Biochemist: The target is the bacterial Holliday junction resolvase RecU: MATRYNHSFRSRVNNARGHSFEEMILQGCEYYRRKGLAEISKTPEPFRVIQKLGDGEFKVRSAGKAQPDFQGTLLGGQAIVFEAKYSLSKERRINKSVLSAAQESYLRSHYEKGALTGVCVGVHNTYAFIQWNIWEEMKSRYGRKYMTEKDLGPFKVLTPGMIRFLDYENGDGENG
The starting minibinder has 64 residues: SSVDEDAKQKSLAKIDRQRKIARGQRKELRAAYAAHPSEDPAELIQILEEWMPALDRMEKMMRA

A model of the two together, with the target as the first chain:
């Protein structure tokens, strides 16, 4: 049987890889919990009941995004708040526009209150944590509204079978 | 604790499901590539082949 290639294949692979990327982050969260370094979890997807199915079951749908993807508390009491974004673009880059206006608003608000705030990014097999001040200033720092894999280099994080997003490969993430 | 073991088993099940998805996508793309070789399916096959060892490393870390 011959299967014809079409544009939906890249989208399906990207979706599947995005779920794996998210699981890598969750394993990082578990690592920090076990080490006593942070309590970080994925924000539950808000939902609304569409239909009561009986026996305590409900048909639901997503109510949209009201909260950041991940949030928690670091050892010492500082809040941490971040979004997770993955790209399989052929150009091997991540666009600033992957954050919606609502997501930018939430991250900026938390950043202004002293939270460790940013975007955990994956571009193919390059994984980085971009703190909000770097992400927000992307245009002025790089002359464009995207970061390439090379641009991510100073912010790469350790990935020993998970994403350790608080641990930079190059120490403190070079003026983090 | 039984809570930690339960969470570990749920995570291992997710990795197994992701592995099955990756294998299925690779099979479809290999069939498409064999029928009509081109750059896009070849690149995606490579991405999937890199993803599967990453799933294996994740599982190994969880079982250690």
Where does it sit?

Structural biologist: Its two helices lie along the target's helical stretch from F9 to K35 and reach loops around target L88, N125 and G161. These structures and binding effects are computed, so experiments might show something different.

Biochemist: With that as the template, what does A35L/D40P/E43W do?

Structural biologist: Binder A35 grazes target A2, D40 meets target Y5 and K90, and E43 forms a salt bridge with target R10. The mutant is predicted to bind far more weakly, with no reliable pose. Proline may disturb helix 2, but no change is isolated.

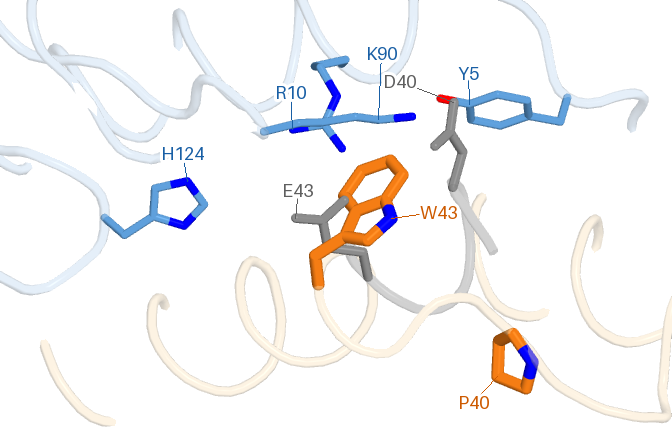
E43W and D40P overlaid on the template pose, with old side chains gray, new ones orange, and target Y5, R10, K90 and H124 blue. These views use one predicted model apiece and draw its polar contacts as dashes; a bond that most other predictions lack is treated as absent in the text.

Biochemist: What about E28G/L44I/M58G?

Structural biologist: Binder E28 pairs with target R12, L44 nestles among target Y5, F9, R10 and V13, and M58 covers target M24, Q27 and G161. The prediction is much weaker binding, without a trustworthy placement. The glycines probably cost both packing and helix stability.

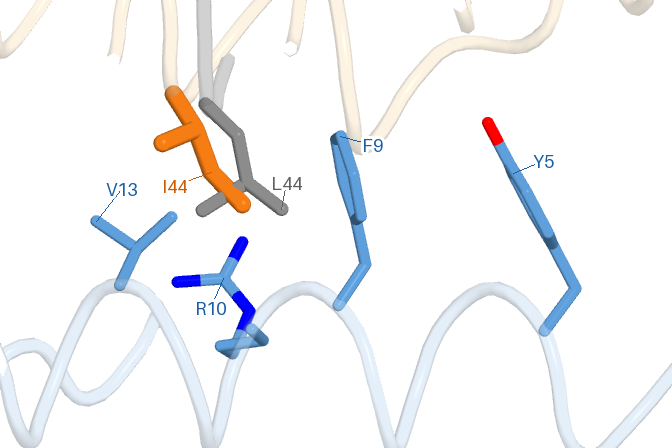
L44I beside target Y5, F9, R10 and V13.

Biochemist: And K14W/A31K/W51R?

Structural biologist: Binder K14 pairs with target E23, A31 brushes target T3, and W51 lies against target A16, R17 and S20. This mutant is expected to bind far more weakly, and its pose is uncertain. Arginine at 51 might be repelled by target R17.

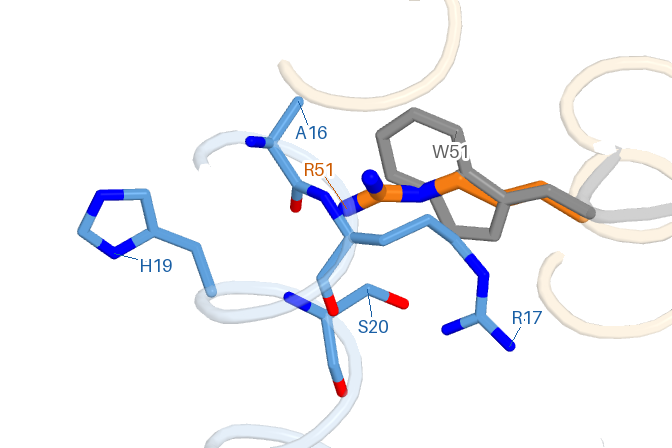
W51R overlaid near target A16, R17, H19 and S20.

Biochemist: How does S11A/K14G/Q18I fare?

Structural biologist: Binder S11 hydrogen-bonds to target Q27, K14 pairs with target E23, and Q18 rests on target S20. The mutant is predicted to bind more tightly and becomes the template. A11 now meets target G161, G14 skims target Q27, and I18 stays against target S20. Less polar side chains may suit this patch, since burying them costs less in lost hydration, though the changes share the credit.

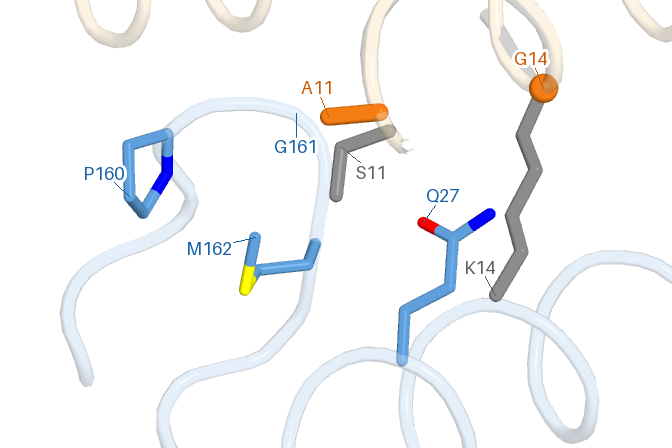
S11A and K14G near target Q27, P160, G161 and M162, with the old binder overlaid on the new pose.

Biochemist: What happens with D6G/E28D/E50K?

Structural biologist: Binder D6, E28 and E50 form salt bridges with target R34, R12 and R92, respectively. Modelled binding is far weaker, and no dependable pose emerges. Removing, shortening and reversing acidic side chains plausibly spoils the match to these arginines.

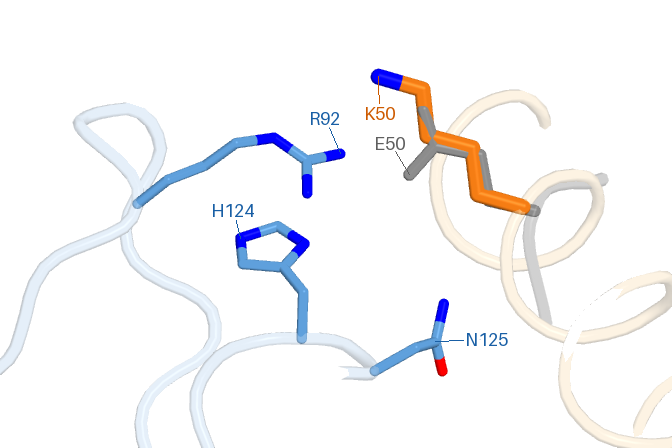
E50K overlaid near target R92, H124 and N125.

Biochemist: And with Q25F/L44Q/M58I?

Structural biologist: Binder Q25 hydrogen-bonds to the backbone of target R12, L44 contacts target F9 and R10, and M58 fits between target M24 and the G161 loop. The mutant is computed to bind much more weakly, with no clear placement. Phenylalanine cannot make that hydrogen bond, and polar glutamine or branched isoleucine may pack poorly.

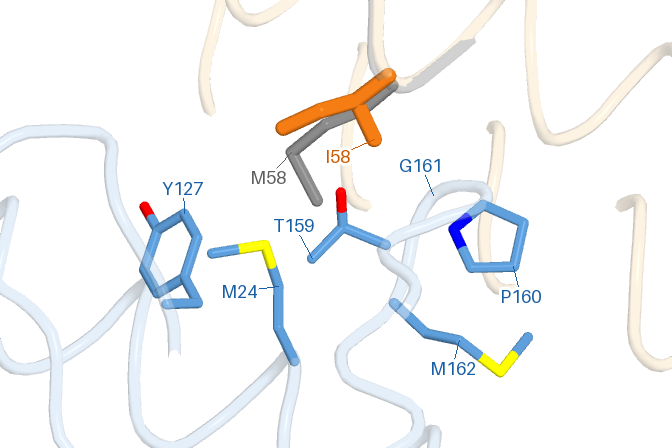
M58I overlaid near target M24, Y127 and T159 through M162.

Biochemist: What does E28A do alone?

Structural biologist: Binder E28 leans on target F9 and pairs with target R12. Predicted binding is about the same, so the template stays. Alanine still touches target F9, as binder A32 now does, suggesting the salt bridge is dispensable.

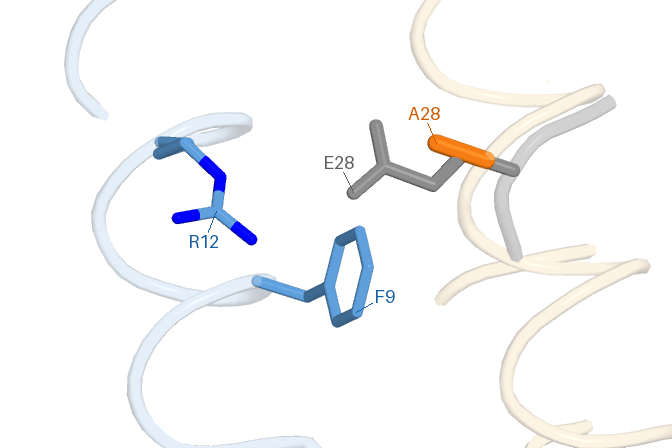
E28A beside target F9 and R12.

Biochemist: How about R17Y/D40S/L48I?

Structural biologist: Binder R17 and L48 only graze target E23 and V13, respectively, and D40 has no lasting partner in this template. The mutant is predicted to bind far more weakly and cannot be placed reliably. Those sparse contacts do not explain the loss.

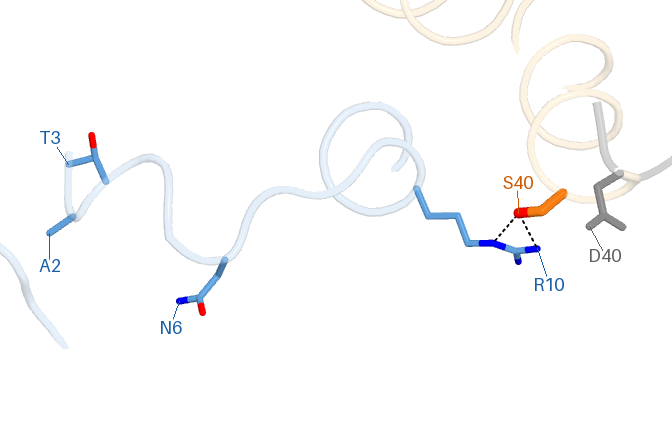
D40S with target A2, T3, N6 and R10.

Biochemist: And I18E/P41I/W51Y?

Structural biologist: Binder I18 touches target S20, W51 lies on target A16 and R17, and P41 has no consistent contact. Much weaker binding is expected, with the pose unresolved. Partly burying a charge at 18 could be costly, though the other changes may contribute.

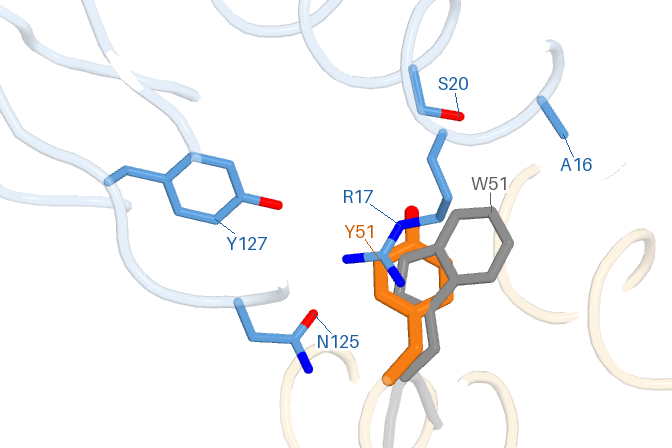
W51Y overlaid near target A16, R17, S20, N125 and Y127.

Biochemist: What comes of K10S?

Structural biologist: Binder K10 sits near target R34, another positive charge. Computed binding is essentially unchanged, and the template keeps lysine. Serine makes a backbone hydrogen bond with target Q27, while binder M61 loses target L158. Any repulsion relieved was probably minor.

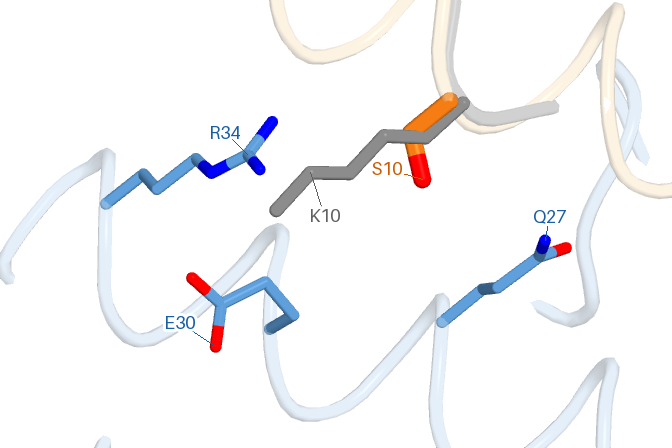
K10S beside target Q27, E30 and R34.

Biochemist: What about I18L/L29R/E43D?

Structural biologist: Binder I18 meets target S20, L29 meets target F9, and E43 pairs with target R10. This one is modelled to bind far more weakly, without a credible pose. Arginine may be a poor neighbour for target F9, whose surroundings are already positive.

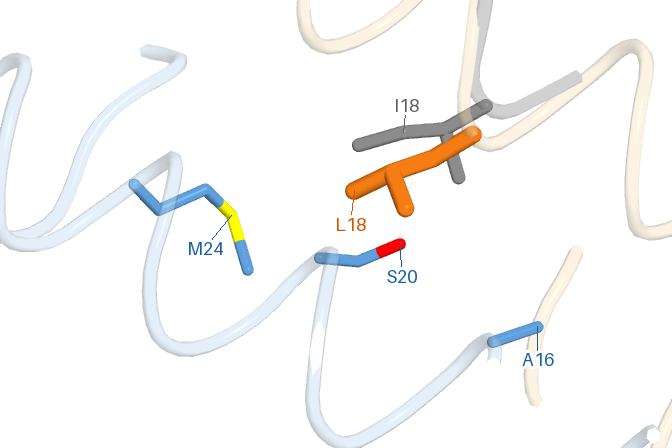
I18L overlaid near target A16, S20 and M24.

Biochemist: And A7M?

Structural biologist: Binder A7 scarcely reaches target Y31 and M162. With methionine, the design is predicted to bind more tightly, making it the new template. M7 lies against target E30, Y31 and R34, so its long, flexible side chain probably fills space that alanine leaves empty.

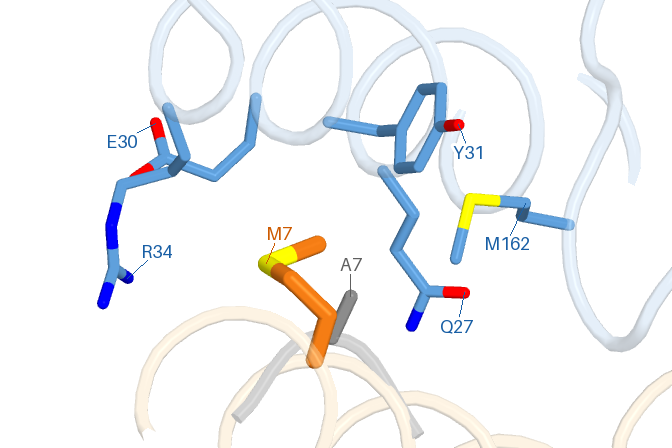
A7M among target Q27, E30, Y31, R34 and M162.

Biochemist: How does G14F fare?

Structural biologist: Binder G14 has no stable contact here. Predicted binding holds about level, so the template is unchanged. The ring covers target S20, E23 and M24, but binder I18 loses target S20 and binder M58 loses target M162. Gains and losses may cancel.

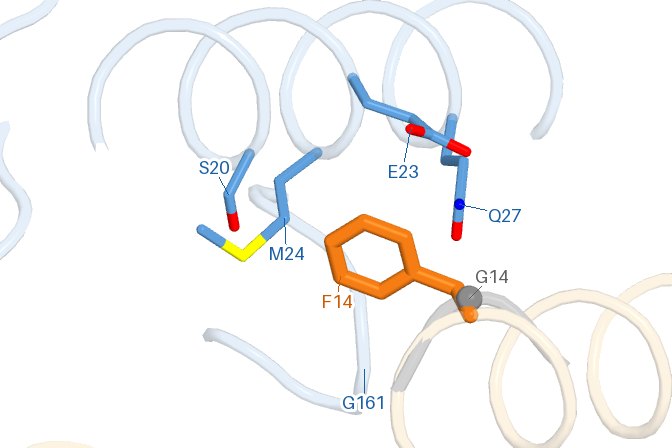
G14F beside target S20, E23, M24, Q27 and G161.

Biochemist: What does L29W/L44F/M61W do?

Structural biologist: Binder L29 and L44 both contact target F9, and M61 rests on target L158, T159 and P160. The mutant is expected to bind much more weakly. The rings keep those partners, but binder I47 loses target H124 and E50 loses its backbone hydrogen bond with target N125. Extra bulk may shift helix 2.

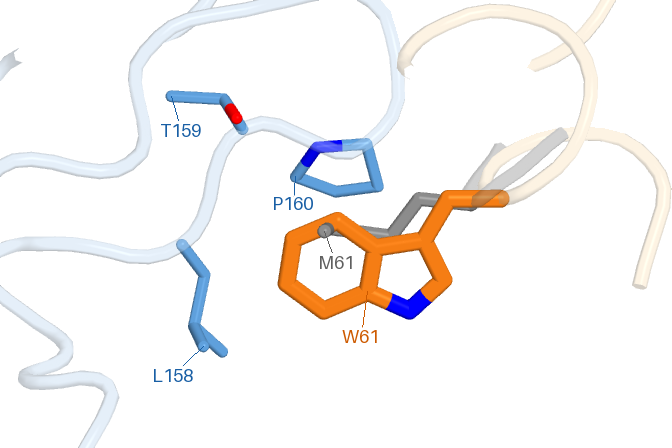
M61W against target L158, T159 and P160.

Biochemist: And G14F/P41I/M62A?

Structural biologist: Binder G14 and P41 lack regular partners, while M62 touches target P160. Tighter binding is predicted, and this mutant becomes the template. F14 again covers target S20, E23 and M24, I41 finds no lasting contact, and A62 retains target P160. Binder M7 gains target M162, and M58 gains target Y127. Since G14F alone is neutral, the gain apparently needs one or both of the other changes.

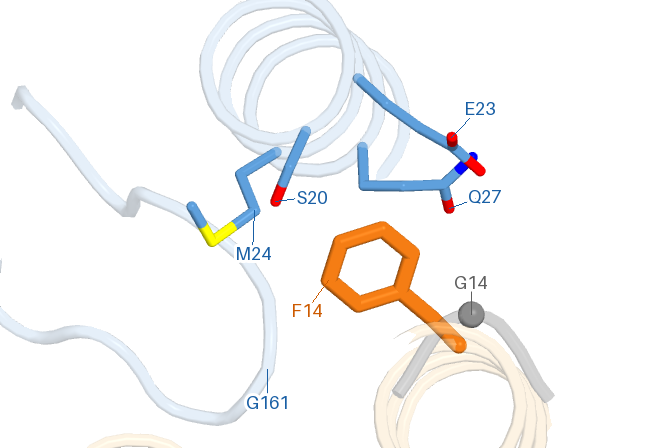
G14F with target S20, E23, M24, Q27 and G161.

Biochemist: What happens with F14K/Q25Y/E28F?

Structural biologist: Binder F14 covers that patch, Q25 bonds to the backbone of target R12, and E28 pairs with its charge. The mutant is computed to bind far more weakly, with no convincing pose. Losing the hydrogen bond and crowding two rings near target R12 may be responsible.

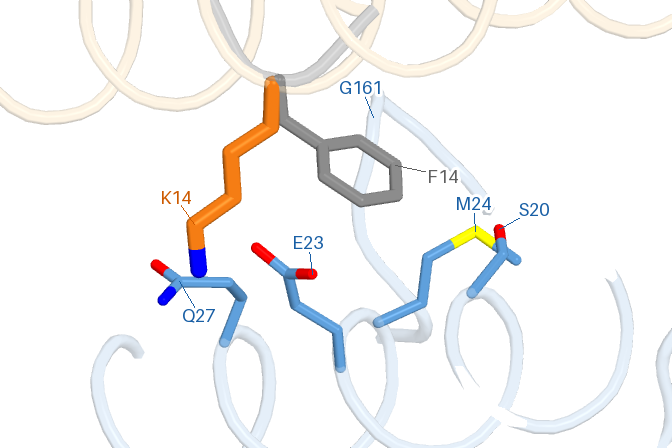
F14K overlaid near target S20, E23, M24, Q27 and G161.

Biochemist: How about R17K?

Structural biologist: Binder R17 forms a salt bridge with target E23. Modelled binding hardly moves, and the template keeps arginine. Lysine makes no persistent contact, so this bridge probably adds little.

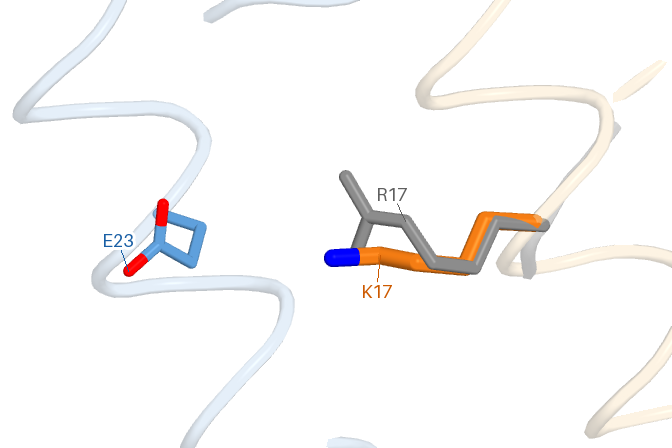
R17K near target E23.

Biochemist: And E28Q/E43W/W51S?

Structural biologist: Binder E28 and E43 pair with target R12 and R10, and W51 leans on target R17. The mutant is predicted to bind about as tightly, and the template stands. Q28 just brushes target F9, W43 spreads over target R10, L88, S89 and K90, and S51 hydrogen-bonds to target R17. These contacts may offset the lost bridges.

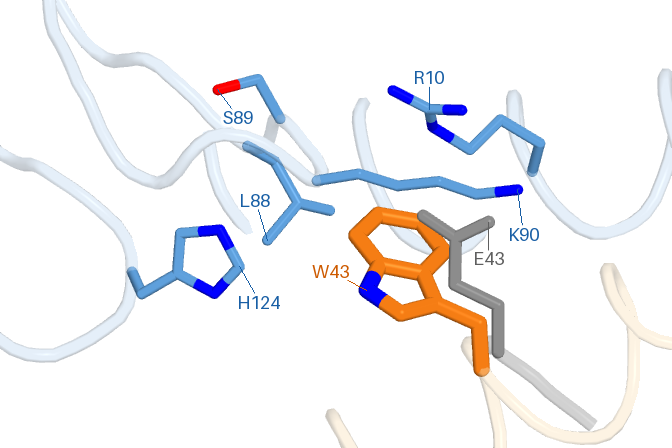
E43W among target R10, L88, S89, K90 and H124.

Biochemist: Which design is best overall?

Structural biologist: The one carrying A7M/S11A/K14F/Q18I/P41I/M62A, which is predicted to bind far more tightly than the start: SSVDEDMKQKALAFIDRIRKIARGQRKELRAAYAAHPSEDIAELIQILEEWMPALDRMEKMARA

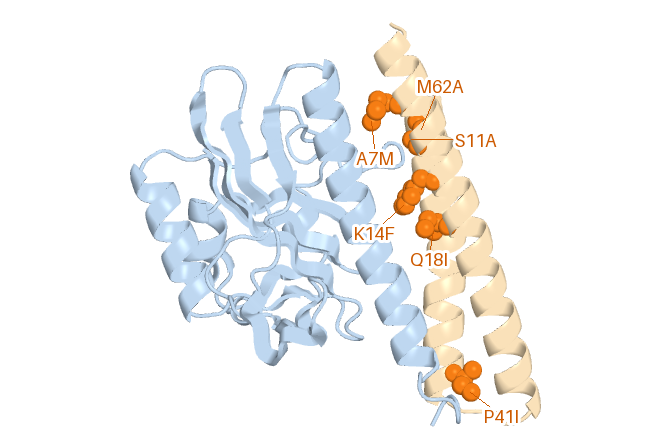
The whole final complex, with the target pale blue, the binder pale orange and side chains differing from the start as orange spheres.

Biochemist: So what does this target want from a binder?

Structural biologist: The predictions favor nonpolar packing around target M24, Y31 and the L158 to M162 loop, supplied by binder methionines at 7, 58 and 61, alanines at 11 and 62, and phenylalanine at 14. Only M7's benefit is isolated. Further along, they favor keeping binder leucines 29 and 44 against target F9, Q25 for its hydrogen bond, and acidic residues at 6 and 50 facing target arginines. The salt bridges from binder 17 and 28 look optional, and 43 and 51 accept at least one combined replacement.

They disfavor combinations that put glycine at packing positions, add positive charge near target arginines, or crowd rings around target F9 and R12, although those mutants leave each change's share uncertain.